The target is a DUF4376 domain-containing protein from Cypionkella.

Target sequence: MMQICYEPETGVVLFTVNGSEIPAGLSGFWIAVDDHDIGDLSAWRVIDGALVLFDLEPMRLAFRAAVNAKRLAVITAGTTVQITGHGPVALQGRPEDQTSLQGLAFGAQLRVGMGDSTTLMDFLDRENVLHQLVPMQMLELWQKGAAFVSAIYARSWAIKEMDPATTDIDDPELWVPDA

Starting minibinder: MSEELIREIKETFRRIEKLAKQPGKEEEIKKEAAKLAVLVIKLLSSDDDNVEEISPEDINLSLNNVVRFLDFLRRQLKEKTGVEIDPKFKIPRR

Here is the predicted structure of the unmutated complex.
């Protein structure tokens, strides 16, 4: 005989106790089942007073979708990068901002290729600060923006391997790039 | 009833929190959580000690659900004895 403690709202199994009786002193929601090897408790739910296998695939799909949505929000909020010989630039990371910056980087690359290292290129940042950057500084800005996006993608891949039932996607510590 | 049991329960929660900050301590966390369950059951049933003894080996839990389990124990303690335990902790996974 095994006693199963569960959350009634979700059916999630919290723990089980071997024995014929509910542990003295504890309240909550319990069912008794004949002894059997249920293996991973997270694969089971209590629904309508019965222990049933739970298909985790819909929860995993919803979790991955939520991680993708949070990734987009983190990238869109952007980051402040330091540009050599210039100072901080507050990048915004919407898809159109990324495309625009790539276009500016391409233009900067052409200028460098033509021997122009000095003509200032305008960039308006997330805080409406106008920056005037030489072509190499514009390339640096693009490279650091791309590194930020790449780092947030890597974090999202690691988060997707976490347990959907216990992971708070909105925890800001999850979205800090490694080290 | 027992100040010693309450102290031991608080120390066990703290040990689990410490273990959760270390990599590769998953089995130790499960063992400490099972021991914690036994301690909490002892405290909550202690008014007349004619209670069936439960060992940690009788407690089965999943690391995936350990945070929910610890929150359950913390709520049971607060509701039945007024003892307050630190806020829930997170167990990071890779």
């Amino acid at each position: 005989m095994m006693q199963i403690c569960y959350e009634p709202e979700t059916g999630v199994v919290l723990f089980t106790v071997n024995g014929s009786e509910i542990p003295a002193g504890l309240s909550g929601f319990w069912i008794a089942v004949d002894d059997h090897d249920i293996g991973d408790l997270s694969a089971w739910r209590v629904i309508d007073g019965a222990l049933v296998l739970f298909d985790l695939e819909p929860m995993r799909l919803a979790f991955r979708a939520a991680v993708n949505a949070k990734r987009l929000a983190v990238i869109t909020a952007g980051t402040t990068v330091q540009i050599t010989g210039h100072g901080p630039v507050a990048l915004q990371g919407r898809p159109e901002d990324q495309t625009s910056l790539q276009g500016l980087a391409f233009g900067a690359q052409l200028r460098v290729g033509m021997g122009d290292s000095t003509t200032l290129m305008d960039f308006l940042d997330r805080e409406n600060v106008l920056h005037q950057l030489v072509p190499m500084q514009m390339l640096e800005l693009w490279q650091k923006g791309a590194a930020f996006v790449s780092a947030i993608y890597a974090r999202s891949w690691a988060i997707k391997e976490m347990d959907p039932a216990t992971t708070d996607i909105d925890d800001p510590e999850l979205w800090v790039p490694d080290a | 009833m027992s100040e010693e049991l309450i102290r031991e329960i608080k120390e066990t929660f703290r040990r689990i929190e410490k273990l959760a900050k270390q990599p590769g301590k998953e089995e130790e966390i499960k063992k400490e959580a099972a021991k914690l369950a036994v301690l909490v059951i002892k405290l909550l049933s202690s008014d007349d000690d004619n209670v069936e003894e439960i060992s940690p080996e009788d407690i089965n839990l999943s690391l995936n659900n350990v945070v929910r389990f610890l929150d359950f124990l913390r709520r049971q303690l607060k509701e039945k004895t007024g003892v307050e335990i630190d806020p829930k902790f997170k167990i990071p996974r890779r």

All structures and binding outcomes here are computer predictions rather than measurements.

The first variant, N60E+L61Y+R68T+Q76T, is predicted to be very harmful. In the starting design, binder N60 hydrogen-bonds to target T16 and N18, R68 forms a salt bridge with target E7, and Q76 hydrogen-bonds to target S27, while L61 makes only glancing contact. The variant has no reliable docked position. Losing these polar side chains together is a plausible cause, but no single mutation can be blamed.

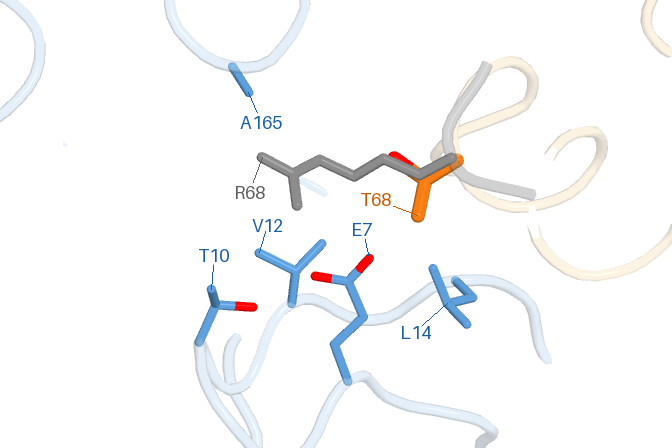
R68T overlaid on the parent's pose near target E7, V12 and A165, with the old side chain gray, the new one orange and target residues blue. In every panel, a dashed line is a polar contact in that particular model; the text follows the consensus of the predictions, so the two can differ.

With Q76S alone, predicted affinity falls. The glutamine packs against target L26 and hydrogen-bonds to S27, whereas serine only grazes them, probably because it is too short. New packing by binder R93 on target M162 and L174 does not compensate.

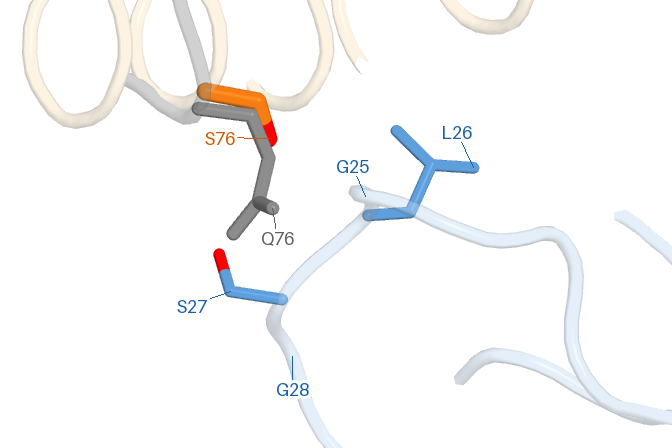
Q76S beside target L26 and S27.

K80Y underperforms the parent in silico. Binder K80 donates a hydrogen bond to the backbone of target G25. Tyrosine gives this up to pack against and hydrogen-bond with target S27, which suggests that a flexible amine suits this loop better than a rigid ring.

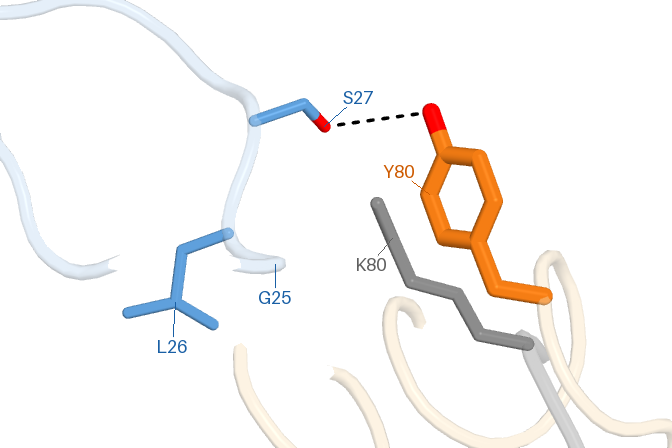
K80Y beside target G25, L26 and S27.

Predicted affinity decreases with L44Q+N64E+N65E+F69Y. Binder N64 and N65 hydrogen-bond to target S42 and the backbone of V13, respectively. The glutamates lose those bonds and sit near target D40 and D163, where like charges may repel. Binder Q44 adds a hydrogen bond to target G25 and Y69 still packs on target F15, but binder I59 loses its packing. The acidic pair is a likely culprit, though it is not tested separately.

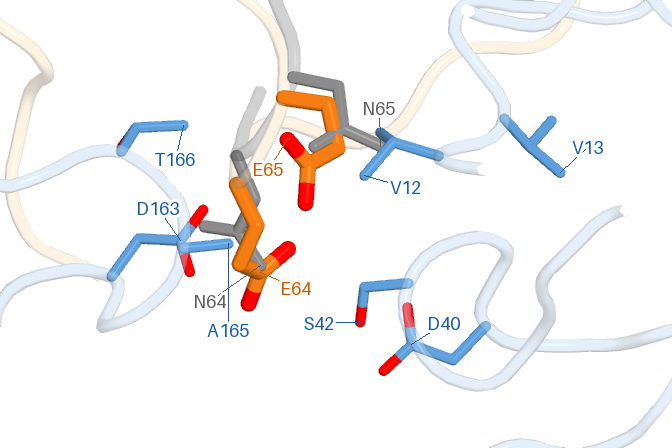
N64E+N65E near target V13, D40, S42 and D163.

I59V is predicted to be harmless but no improvement, so the parent stays. Isoleucine rests on target F15 and V17, which the smaller valine only brushes. A new hydrogen bond from binder S62 to target D40 may offset the looser fit.

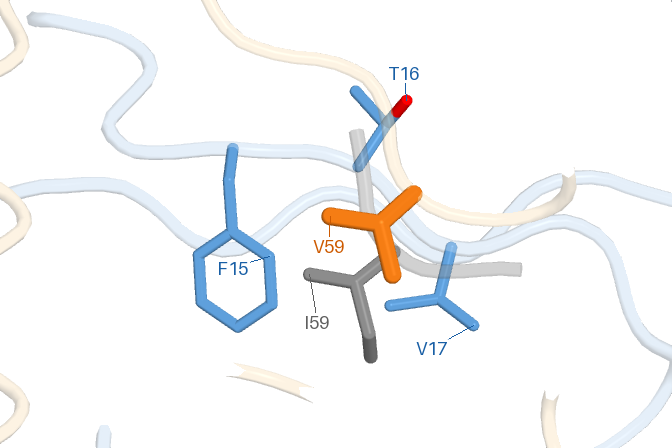
I59V beside target F15, T16 and V17.

M1G+N64R+F72Y+Q76E outperforms the starting design in silico and becomes the parent. Binder Y72 keeps the phenylalanine's packing on target C5, L14 and F15, and its hydroxyl adds a hydrogen bond to the backbone of S27. Binder E76 preserves the glutamine's bonds to S27, and K80 now bonds to that serine too. Binder R64 trades a hydrogen bond to target S42 for packing on S42 and the acidic D163, although it lies near the positive target R60. Position 1 has no lasting contact either way. The richer network around S27 may explain the gain, but the credit belongs to the set.

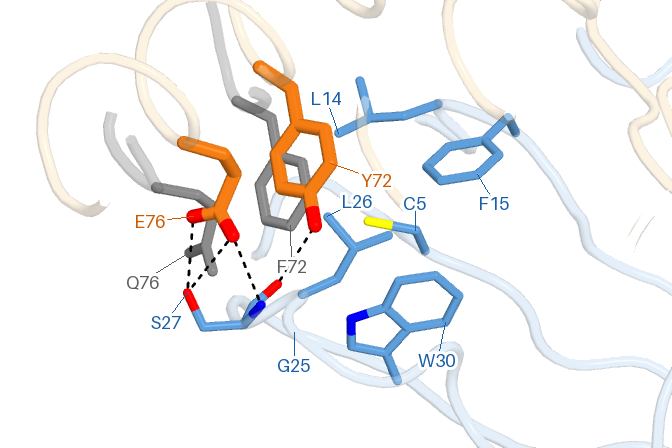
F72Y+Q76E near target C5, L14, F15 and S27.

On the new parent, K80Y again lowers predicted affinity. The lysine now hydrogen-bonds to both target G25 and S27, while tyrosine engages only S27. The same result in both backgrounds supports the value of reaching the G25 backbone.

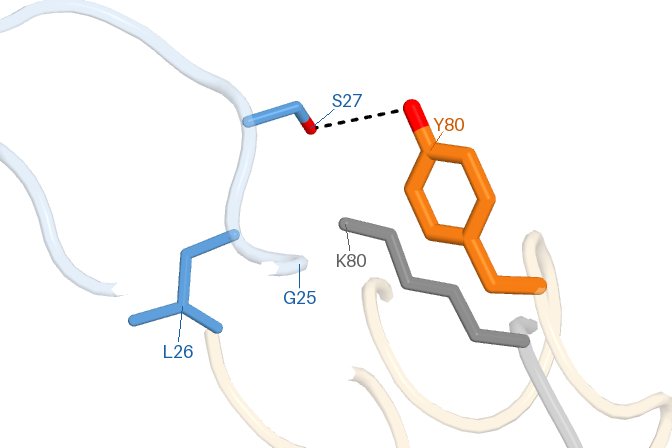
K80Y on the new parent, beside target G25 and S27.

I41M+R64T+R68Y+E76K ranks far lower in silico. Binder Y68 keeps the arginine's packing on target V12 but loses the salt bridge to E7 and a hydrogen bond to A165. Binder M41 loses contact with target P23, and T64 hydrogen-bonds to target S42 but no longer reaches D163. Binder K76 still bonds to target S27. The whole binder also shifts, so the damage may be spread across the interface.

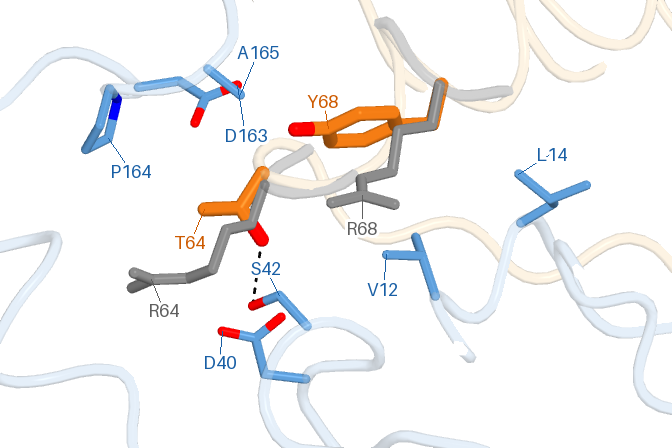
R64T+R68Y near target V12, S42 and D163, with the parent overlaid on the variant's pose.

Predicted affinity falls sharply with S62A. Binder S62 only skims target D40, L41 and S42, yet without its hydroxyl the model finds no dependable binding position. The parent's contacts do not explain this. The serine may help shape the binder's loop.

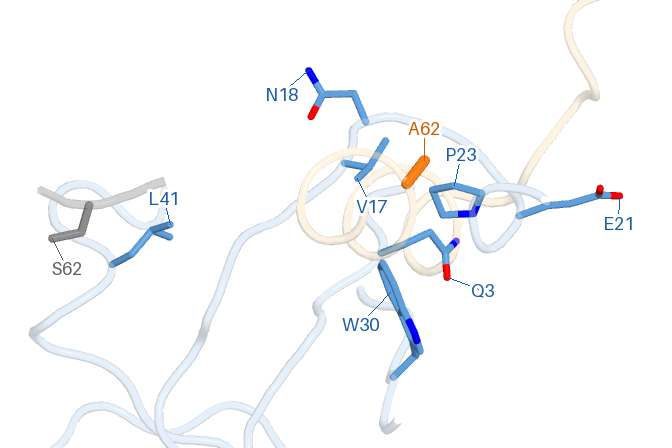
S62A overlaid on the parent's pose, with target V17, N18, W30 and L41 among the residues drawn.

E76S is predicted to be very harmful. The glutamate packs against and hydrogen-bonds to target S27, whereas serine holds no stable contact. Binder K80 also loses its bonds to target G25 and S27. As with Q76S, reach seems to matter, and the glutamate may additionally hold the nearby lysine in place.

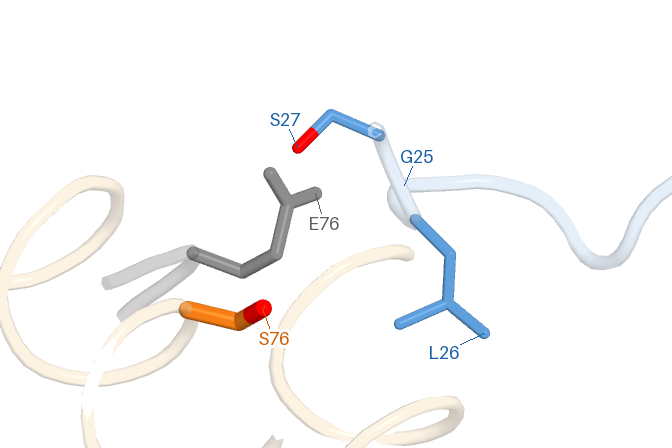
E76S beside target G25, L26 and S27.

S45D+D58E+E76R+R93Y underperforms by a wide margin in silico. Binder R76 reaches target G25, L26 and S27, but K80 loses its bond to G25, perhaps because the two positive side chains compete. Binder E58 keeps the backbone bond to target N18 but not the packing, and I59 leaves target V17. Binder D45 still rests on target A24, while Y93 removes a positive charge near target R155 and adds packing on L174. Which change costs most is unresolved.

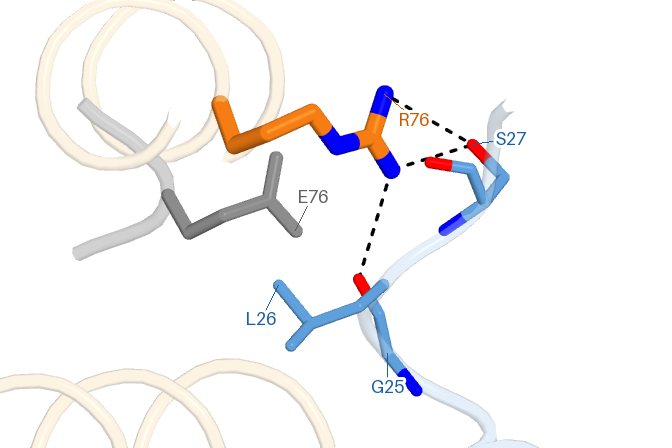
E76R beside target G25, L26 and S27.

With S62W, predicted affinity decreases steeply. Replacing the serine's light contact near target D40, L41 and S42 with a bulky ring leaves no credible docked structure. Since alanine also fares badly, size alone cannot be the reason, and the small polar side chain itself may matter.

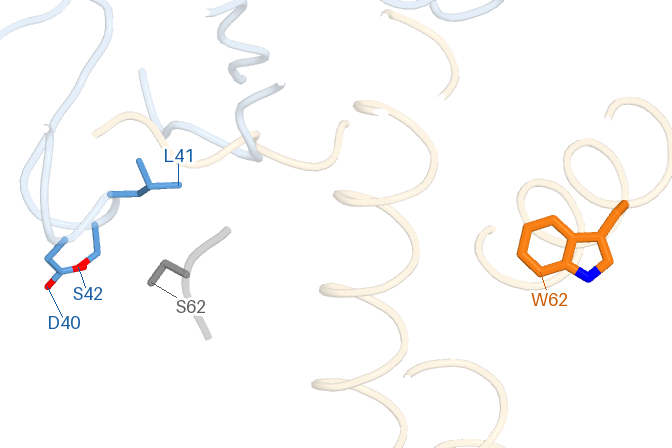
S62W overlaid on the parent's pose near target D40, L41 and S42.

F69D+Y72D+R93H+R94Q ranks far below the parent in silico. Binder F69 and Y72 cover the hydrophobic patch around target F15, whereas R93 touches target M162 and R94 has no regular partner. No convincing complex emerges for the variant. Burying aspartates against nonpolar side chains is generally costly, making those mutations the likeliest cause.

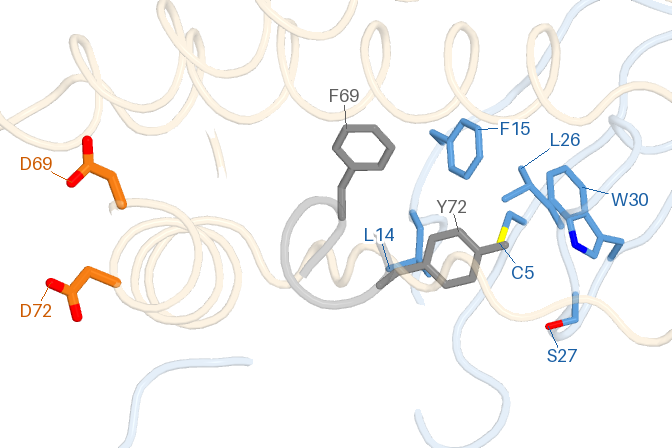
F69D+Y72D overlaid on the parent's pose near target C5, L14 and F15.

S45E+R68H+Y72V+E76H is also predicted to be strongly harmful. It replaces the binder side chains that pair with target E7, cover C5, L14 and F15, and bond to S27, as well as the small serine against A24. The model cannot place the variant with any certainty, so the individual effects are unknown.

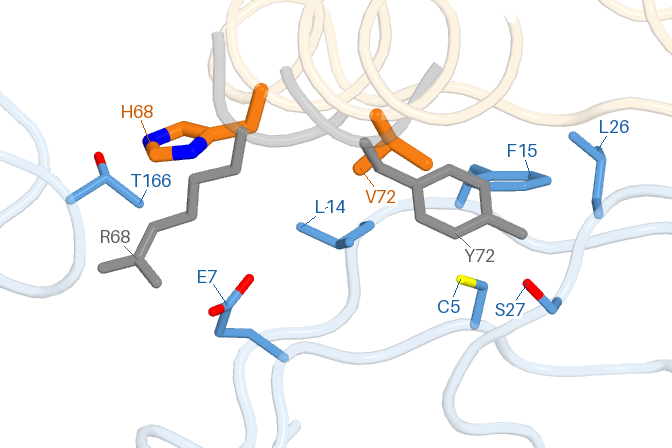
R68H+Y72V near target E7, C5, L14 and F15.

With N65Y, predicted affinity rises, and this variant becomes the parent. The asparagine packs on target V12 and hydrogen-bonds to the backbone of V13. Tyrosine gives up that bond but spans V12 and S42 and hydrogen-bonds to target R45. Binder S62 and R64 also gain contacts with S42. A ring with a polar tip seems well matched to this partly nonpolar, partly polar surface.

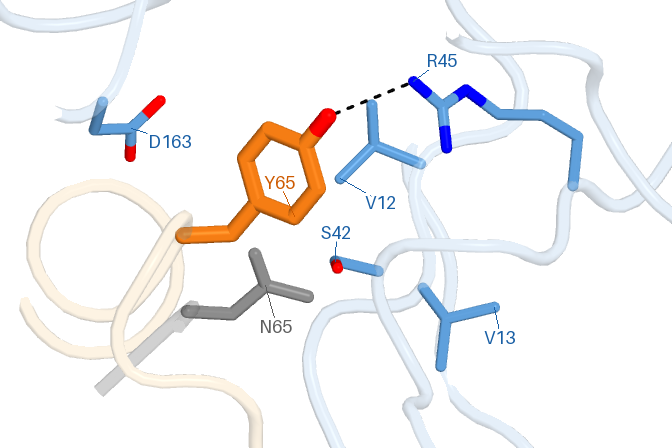
N65Y among target V12, V13, S42 and R45.

V67P leaves predicted affinity essentially unchanged and is not carried forward. Neither side chain keeps contact with the target. Binder L61 and Y72 gain some packing while R64 loses its hydrogen bond to target S42. Proline is probably tolerated because the position lies near the start of a helix.

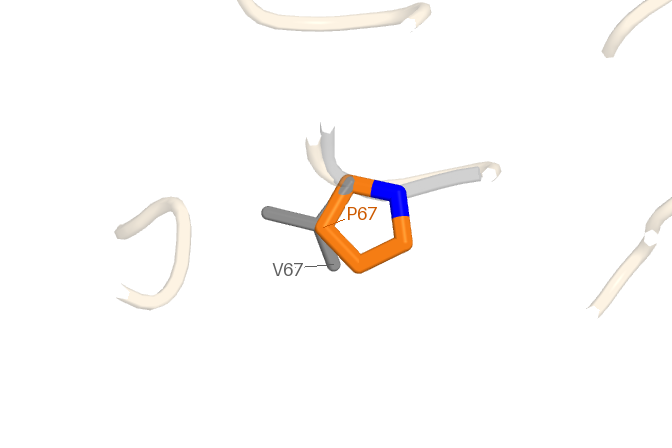
V67P with the parent overlaid on the variant's pose and no target residue close enough to draw.

F69V causes a large fall in predicted affinity. Valine still touches target L14 and F15, as phenylalanine does, but presumably fills the space less completely. Binder N60 also loses a hydrogen bond to target T16, and S62 and R64 lose contacts with target S42, so the ring may help seat the neighboring loop.

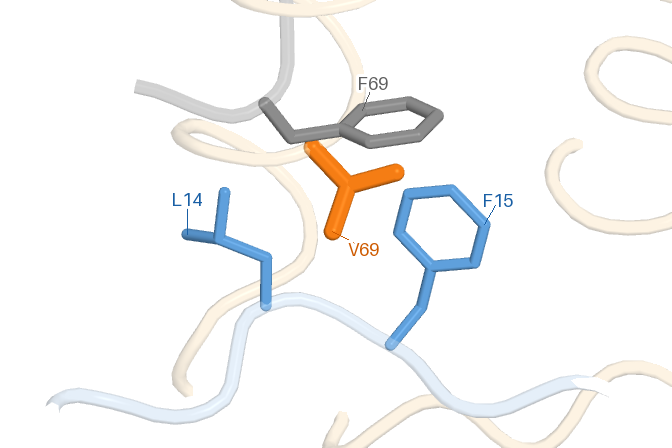
F69V against target L14 and F15.

The best design by prediction carries M1G+N64R+N65Y+F72Y+Q76E: GSEELIREIKETFRRIEKLAKQPGKEEEIKKEAAKLAVLVIKLLSSDDDNVEEISPEDINLSLRYVVRFLDYLRRELKEKTGVEIDPKFKIPRR

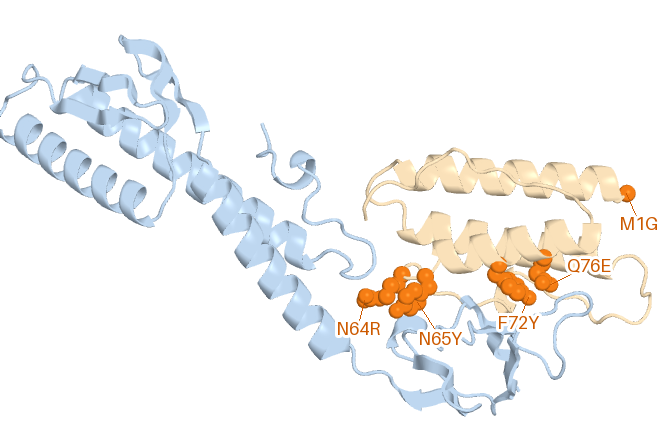
The final complex, with the target pale blue, the binder pale orange and side chains that differ from the start as orange spheres.

For this target, the predictions favor aromatic side chains over the C5, L14 and F15 patch, supplied by binder F69 and Y72. At the target's G25 to S27 loop, they favor long polar side chains, with glutamate or glutamine at binder position 76 and lysine at 80. Tyrosine at binder position 65, reaching target R45, is the only mutation shown to help on its own, and serine at 62 appears important despite its light contact.

Other binder positions have less direct support. R68 pairs with target E7, R64 forms a salt bridge with target D163 in the best design, and D58 and N60 make backbone hydrogen bonds along the target's T16 to N18 strand. I41, L44, I54 and I59 add nonpolar packing, with valine tolerated at 59.

The predictions argue against serine at binder position 76, valine at 69, tyrosine at 80, and alanine or tryptophan at 62. On evidence from combined mutations only, they also disfavor removing R68 and placing acidic side chains on the hydrophobic patch or beside target D40 and D163.